The most distinctive residue at this site is an arginine: a long, positively charged side chain at the end of the target's binding surface, offering a binder both a charge to pair with and a flat face to cover. The target is a thioesterase domain-containing protein from Bacillota; thioesterases cut thioester bonds. The binder is a small designed protein.

Target sequence: MSEDYSYEDNLAGQKMTKEERYSKMIDYMNSVPDFNLHNGIKLTELRDNFASCRVELTPESINAQGMAHGGLIFSICDVAAGFAAASIDRRCVTQASNINFLRPALGAYLTAKAEPIKVGKTISVVEARVYDDSGRLVAVSTFSIFYT

Starting binder: GRLIRRMRAGGYEIELTLYYWFDENGDLDYEVRPDVDELPEDPEARLQLEVARRQLVIDLLMFGDLRPR

Predicted structure:
Amino acid sequence: MSEDYSYEDNLAGQKMTKEERYSKMIDYMNSVPDFNLHNGIKLTELRDNFASCRVELTPESINAQGMAHGGLIFSICDVAAGFAAASIDRRCVTQASNINFLRPALGAYLTAKAEPIKVGKTISVVEARVYDDSGRLVAVSTFSIFYT
Amino acid sequence: GRLIRRMRAGGYEIELTLYYWFDENGDLDYEVRPDVDELPEDPEARLQLEVARRQLVIDLLMFGDLRPR
């Protein structure tokens, strides 16, 4: 009924910075018993036009060639790219993606960092880069993200 | 405040509600109803509803969305 509910309903009217809301988002995503949690994937940073996630490597992460599974590497790219694209307060879905594996991914953990290359009206192009625990670039990917 | 989503899942008509408030310290808190153990037992319906419950939390935390659904 009433437009005068926005403040006296109190919950929507209280000031909460985007940074505070995103901190709760990170905590929520890292606690959900889903694919990410099962595979040790954690969202580590979320801010405007940037997201980062990290995965701890275990013996279960290793493919037949003795290095981190390419699907795992892609997965952390997808998580980071999706959040980076959504960080402008717009819902979105991945339309297309590609990935190039540049080096064997080894070590204790991998970090994916994503940021938009171009933020368009309908589509963003987002780049995600994966680094090993020594800071070496092991993969690079591009995502076409459609805003809904 | 609240965010509401009405949907069908596995032949069930369900209304999901995310209630949110700021506690006495000013921290945002929230709760989604019905709770997971109150959802229909049908596995397909439960999956759809658990996803929808998660989407409501994302709407609040990621987008600050206060619209009913």

That arginine is the target's R91. In the starting design, the binder's D59 and D65 form salt bridges with it and the binder's F63 lies across it. Nearby, the binder's M62 fills a mostly nonpolar pocket lined by the target's Y22, M25, L46, F83 and A86. At the other end, the target shows an acidic strand edge, with E8 and D9, beside the binder's first strand.

Everything below, structure and outcome alike, is a model's computation, not a measurement. Each mutant is compared with the running best, which changes only when a mutant beats it.

## Mutant 1: Y30I and F63E

If Y30I and F63E are applied to the binder together, binding is predicted to go down. Before, the binder's F63 covers the target's A86, D89, R90 and R91, while Y30 only grazes Y28. Afterwards neither new side chain has a reliably placed contact. A likely reason is the loss of the phenyl ring's broad nonpolar surface, though the pair is not separated. The starting design stays the running best.

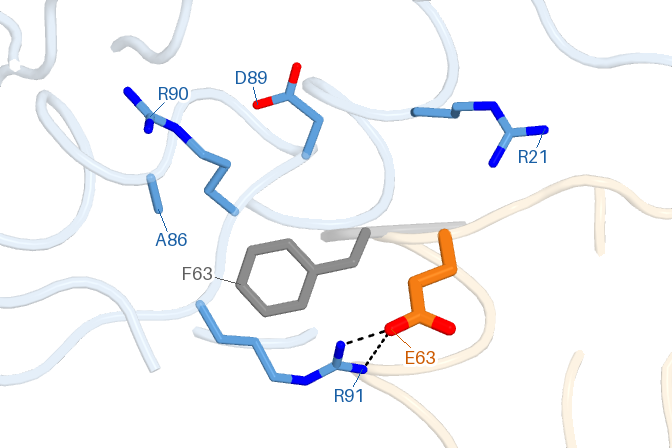
F63E in close-up, with the old side chain gray, the new one orange and the target's R21, A86, D89, R90 and R91 blue. These views use one predicted model apiece and draw its polar contacts as dashes; the description keeps to bonds found in a majority of the models.

## Mutant 2: L3R and G64P

The L3R and G64P variant, modelled in complex with the target, is seemingly a stronger binder. The binder's L3 has no lasting contact; R3 reaches the target's Y7 and forms a salt bridge with D9. P64 now rests on the target's R21. The pose also shifts, and the binder's R2 gains a salt bridge and backbone pairing with E8. Opposite charges meeting along the acidic strand probably help, but P64 may contribute too. Both mutations carry forward.

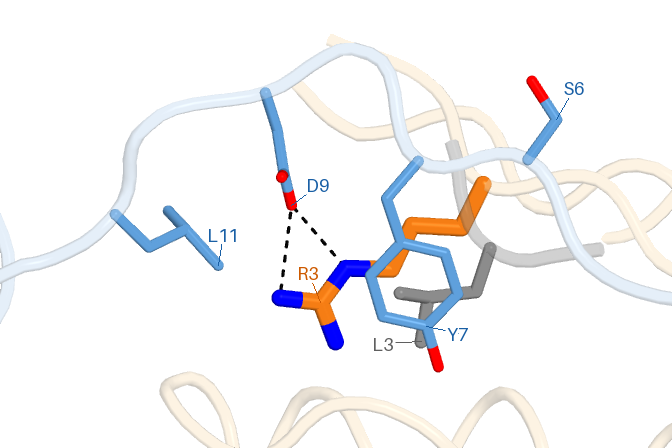
L3R in close-up, with the target's S6, Y7, D9 and L11.

## Mutant 3: R2Y and F63L

When R2Y and F63L are introduced into the running best, predicted binding to the target declines sharply. R2 had paired with the target's E8 through both charge and backbone, and F63 had covered the surface around R91. Neither replacement settles into a dependable position. Tyrosine carries no positive charge to offer E8, which plausibly matters, but the loss cannot be divided between the two mutations. The running best is unchanged.

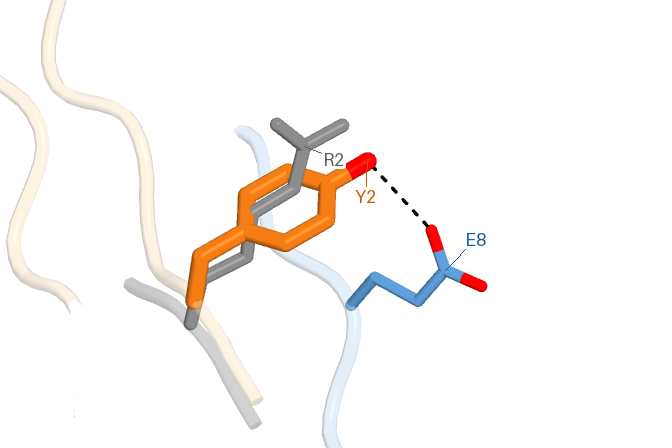
R2Y in close-up, with the target's E8.

## Mutant 4: R2N, M62S and F63K

Together, R2N, M62S and F63K are predicted to be strongly unfavorable for binding. N2 loses R2's hold on the target's E8. S62 makes hydrogen bonds, including one from its side chain to the backbone of I88, but no longer fills the pocket that M62 occupied. K63 only brushes R21 and D89. Trading nonpolar bulk for small or charged groups is a reasonable explanation, with no single mutation to blame. The running best stands.

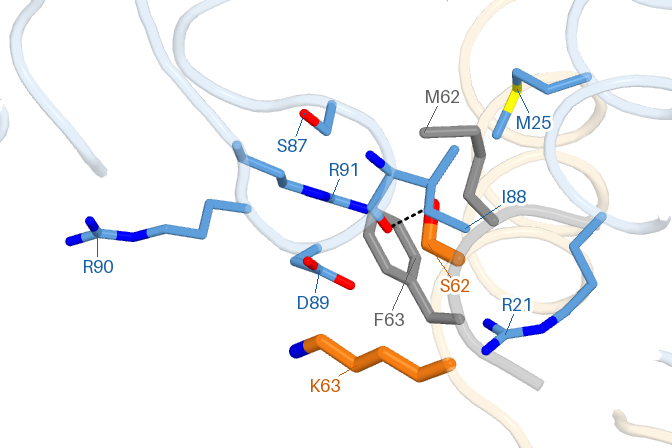
M62S and F63K in close-up, with the target's R21, M25, S87, I88, D89, R90 and R91.

## Mutant 5: L61D and L66I

Record for L61D with L66I. Predicted outcome: a large loss of affinity. In the running best, the binder's L61 sits against the target's K24 and M25 while its backbone bonds to R21; L66 lies on R91. The mutant's contacts at both positions are unreliable. Aspartate puts a charge where a greasy side chain had touched M25, a probable cost. L66I is not tested alone. Neither mutation is kept.

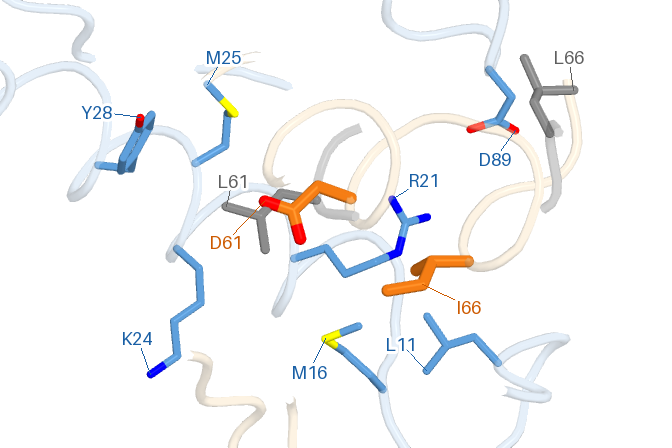
L61D and L66I, laid onto the earlier design's pose, with the target's L11, M16, R21, K24, M25, Y28 and D89.

## Mutant 6: R3N and R54Y

If R3N and R54Y are applied to the binder, binding is expected to go down. N3 still touches the target's Y7 but loses the salt bridge with D9. Y54 keeps R54's contact with V32. The binder's Y20 also changes partners, moving its hydrogen bond from D9's side chain to the backbones of D9 and L11. The missing positive charge at position 3 is the likeliest reason, though R54Y comes with it. The running best remains.

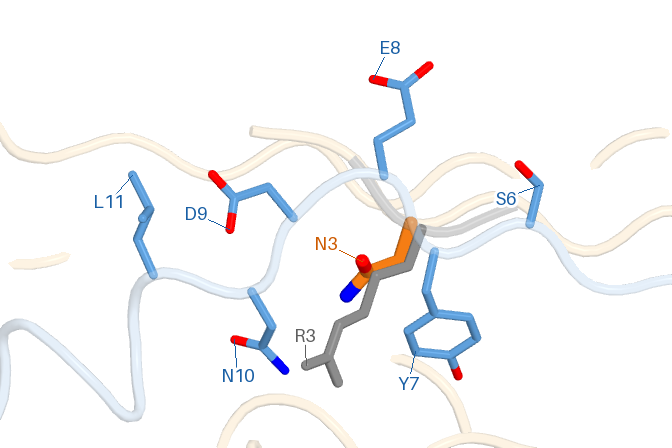
R3N in close-up, with the target's S6, Y7, E8, D9, N10 and L11.

## Mutant 7: G1P and V57Q

The G1P and V57Q variant, modelled in complex with the target, is seemingly a weaker binder. P1 gains contact with the target's D9 and L11, and Q57 adds a hydrogen bond to Y28, which V57 had merely packed against. Yet the binder's R3 gives up its salt bridge with D9. That lost charge pairing may outweigh the new contacts. The running best does not change.

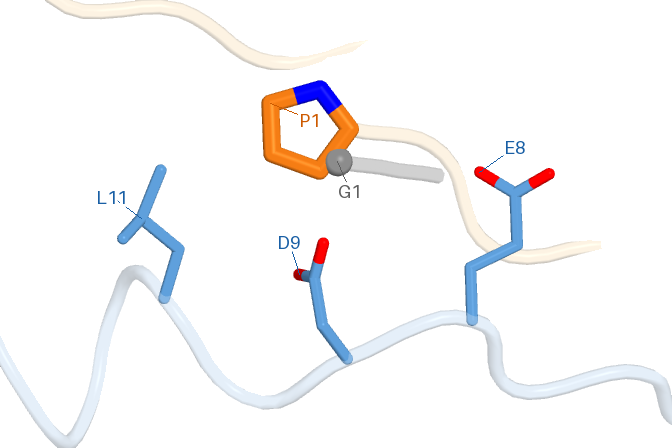
G1P in close-up, with the target's E8, D9 and L11.

## Mutant 8: L28I and L66N

When L28I and L66N are introduced into the running best, predicted binding to the target improves. I28 keeps its packing on the target's M16 but loses a backbone bond to K24. N66 replaces L66's packing on R91 with hydrogen bonds: its side chain to the backbone of D89, its own backbone to R91. The polar side chain plausibly suits this exposed edge, but neither mutation is isolated. Both carry forward.

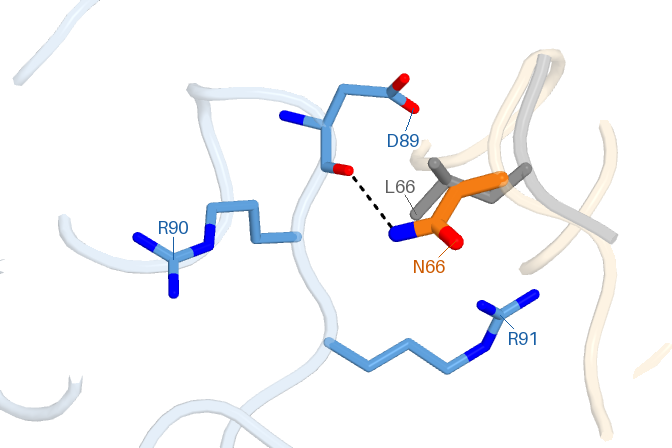
L66N in close-up, with the target's D89, R90 and R91.

## Mutant 9: R5K, R6A and G26K

R5K, R6A and G26K together are predicted to be unfavorable for binding. K5 keeps its contacts with the target's E3 and Y5, but not R5's salt bridge with E3. A6 keeps the backbone pairing with D4 and loses the charge pairing. K26 comes only loosely near E20. Weaker charge matching along the strand is the probable reason. The running best holds.

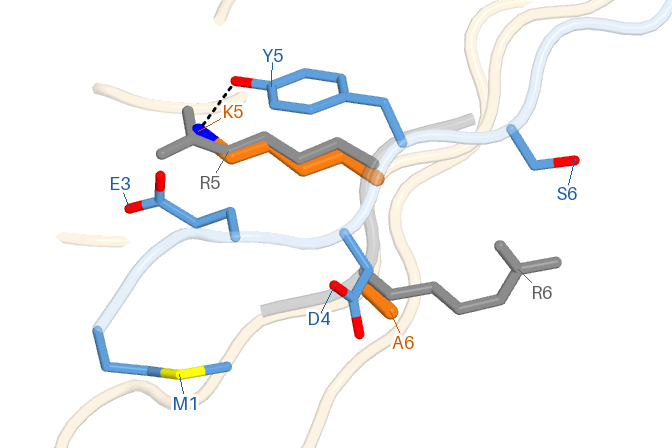
R5K and R6A in close-up, with the target's M1, E3, D4, Y5 and S6.

## Mutant 10: M7A and L61V

Record for M7A with L61V. Predicted outcome: a large loss of affinity. V61 still touches the target's R21, K24 and M25, but the backbone bond to R21 disappears. A7 drops M7's faint contact with E3. Meanwhile the binder's R8 gains a salt bridge with D4. Valine's smaller side chain may fit less well, but these contacts do not fully explain so large a drop. The running best stays.

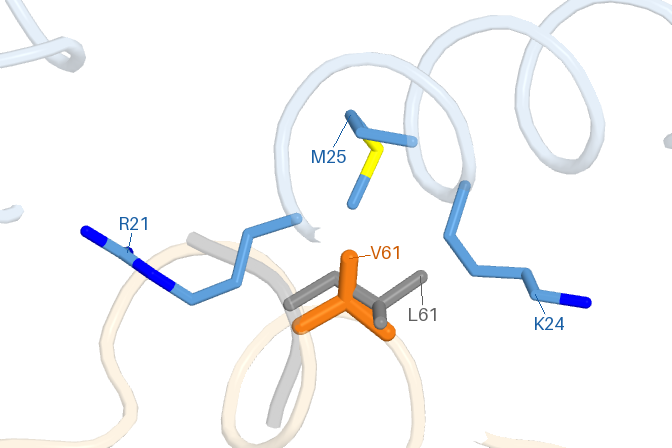
L61V in close-up, with the target's R21, K24 and M25.

## Mutant 11: D27L, F63Y and N66G

If D27L, F63Y and N66G are applied to the binder, binding is predicted to go down steeply. L27 packs against the target's E20, where D27 had sat as a like charge. Y63 retains all of F63's neighbors. G66, however, has no side chain to bond to D89's backbone, and the binder's R3 loses its salt bridge with D9. Those lost polar links may explain the decline; the three mutations remain entangled. None is adopted.

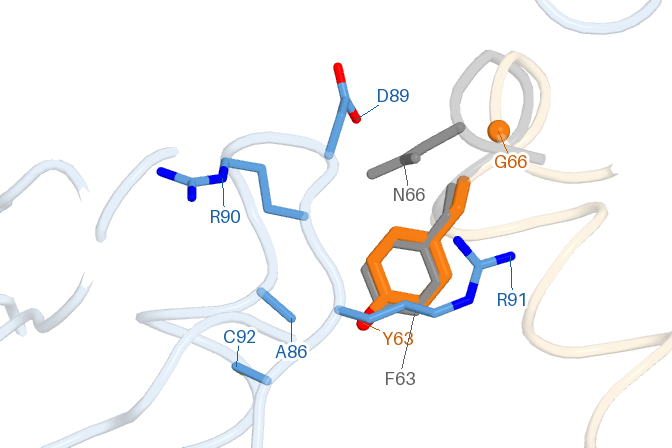
F63Y and N66G in close-up, with the target's A86, D89, R90, R91 and C92.

## Mutant 12: F63S and P68E

The F63S and P68E variant, modelled in complex with the target, is seemingly a much weaker binder. S63 bonds to the target's R21 through its backbone but abandons the surface around R91. E68 loses P68's contacts with Y5, Y7 and R91. The pose moves, and M62 loses touch with Y22 and M25. Serine is probably too small to replace the ring, although P68E may share the damage. The running best is kept.

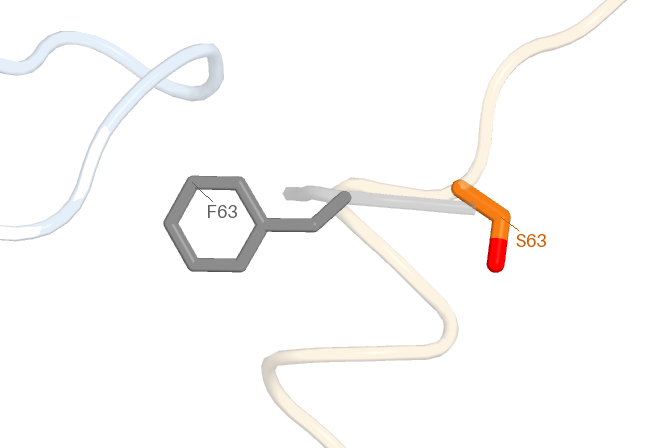
F63S in close-up, with the old binder laid onto the new pose and no target residue near enough to draw.

## Mutant 13: R6L and R8F

When R6L and R8F are introduced into the running best, predicted binding to the target falls sharply. L6 loses both the backbone pairing and the salt bridge with the target's D4. F8, like R8 before it, finds no lasting partner. The pose shifts, and the binder's R2 loses its pairing with E8. Removing positive charge beside an acidic strand is a likely cause, shared between two mutations. The running best is unaltered.

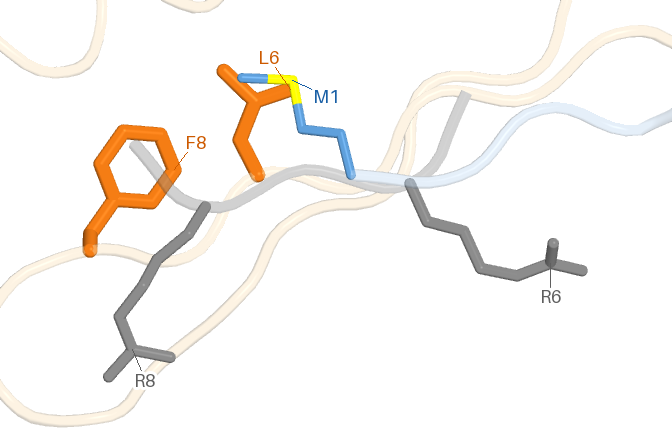
R6L and R8F in close-up, with the old binder laid onto the new pose and the target's M1.

## Mutant 14: R6P and P64G

R6P and P64G together are predicted to be strongly unfavorable for binding. R6 had held the target's D4 by charge and backbone; P64 had rested on R21. The model places neither replacement with confidence. Proline cannot supply arginine's charge, one plausible reason, while P64G may add to the loss. The running best stays in place.

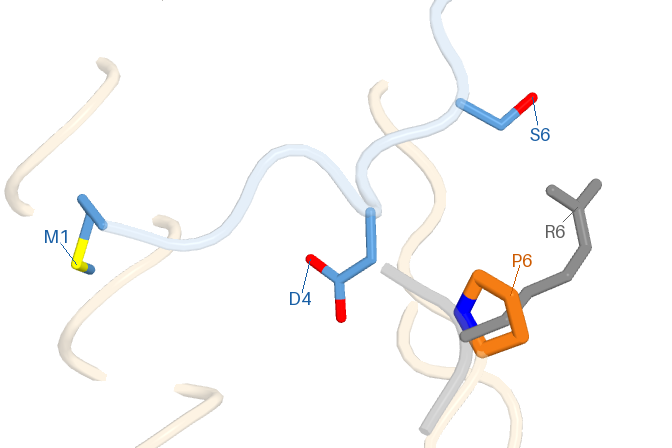
R6P in close-up, with the target's M1, D4 and S6.

## Mutant 15: F22L, D27K and N66L

Record for F22L, D27K and N66L. Predicted outcome: gain of affinity. L22 shifts from the target's L11 and M16 to Q14, while the binder's Y20 picks up M16. K27 now packs against E20, which D27 had faced with the same charge. L66 returns to packing on R91, giving up N66's hydrogen bonds. Replacing repulsion with attraction at E20 probably helps, though the mutations arrive together. All three carry forward.

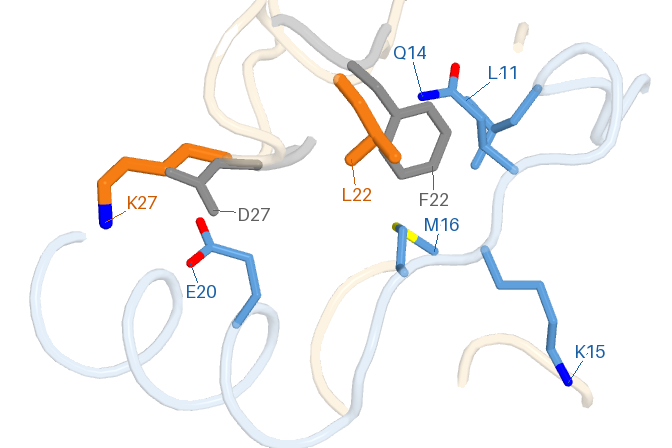
F22L and D27K in close-up, with the target's L11, Q14, K15, M16 and E20.

## Mutant 16: D29N and R67P

If D29N and R67P are applied to the binder, binding is predicted to go up. N29 has no lasting contact, and D29 had only grazed the target's K24. P67 gains a backbone bond to R91, and the binder's R69 now packs there despite its like charge. Removing R67's positive charge near R91 may ease repulsion, but D29N is not separated from it. Both mutations carry forward.

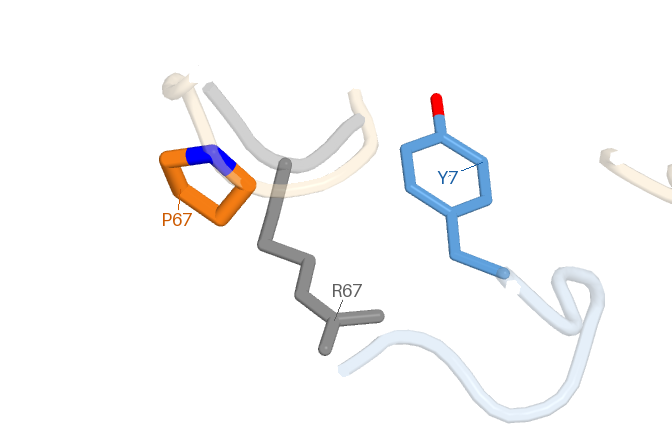
R67P in close-up, with the target's Y7.

## What this target wants

The last mutant is the overall best, predicted to bind far better than the starting design.

Final binder: GRRIRRMRAGGYEIELTLYYWLDENGKINYEVRPDVDELPEDPEARLQLEVARRQLVIDLLMFPDLPPR

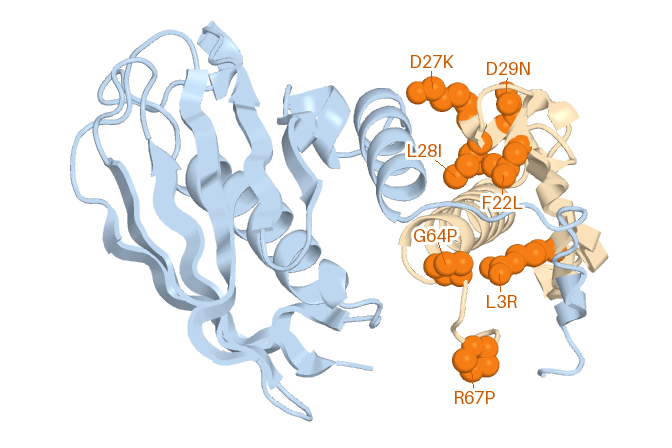
The whole final complex, with the target pale blue, the binder pale orange and the side chains that differ from the start shown as orange spheres.

The predictions favor arginine at binder positions 2, 3 and 6, facing the target's E8, D9 and D4. Neutral replacements there all appear in weaker mutants, always alongside other mutations. Lysine at 27 suits E20 better than a like charge would.

In the middle, keep leucine at 61 and methionine at 62, where nonpolar bulk meets the target's helices and pocket. Avoid aspartate at 61 and serine at 62; even valine at 61 accompanies a large predicted loss.

Around R91, keep phenylalanine at 63: every replacement tried sits in a weaker mutant, even tyrosine, which preserves the contacts. D59 supplies the opposite charge. Position 66 is less settled, since both asparagine and leucine appear in improved designs, while glycine and isoleucine appear in poor ones. Proline at 64 and 67 is favored in combination, not proven alone.

The broad lesson is to match charge at the acidic edge, fill the pocket with nonpolar bulk, and cover R91 without crowding it with more positive charge.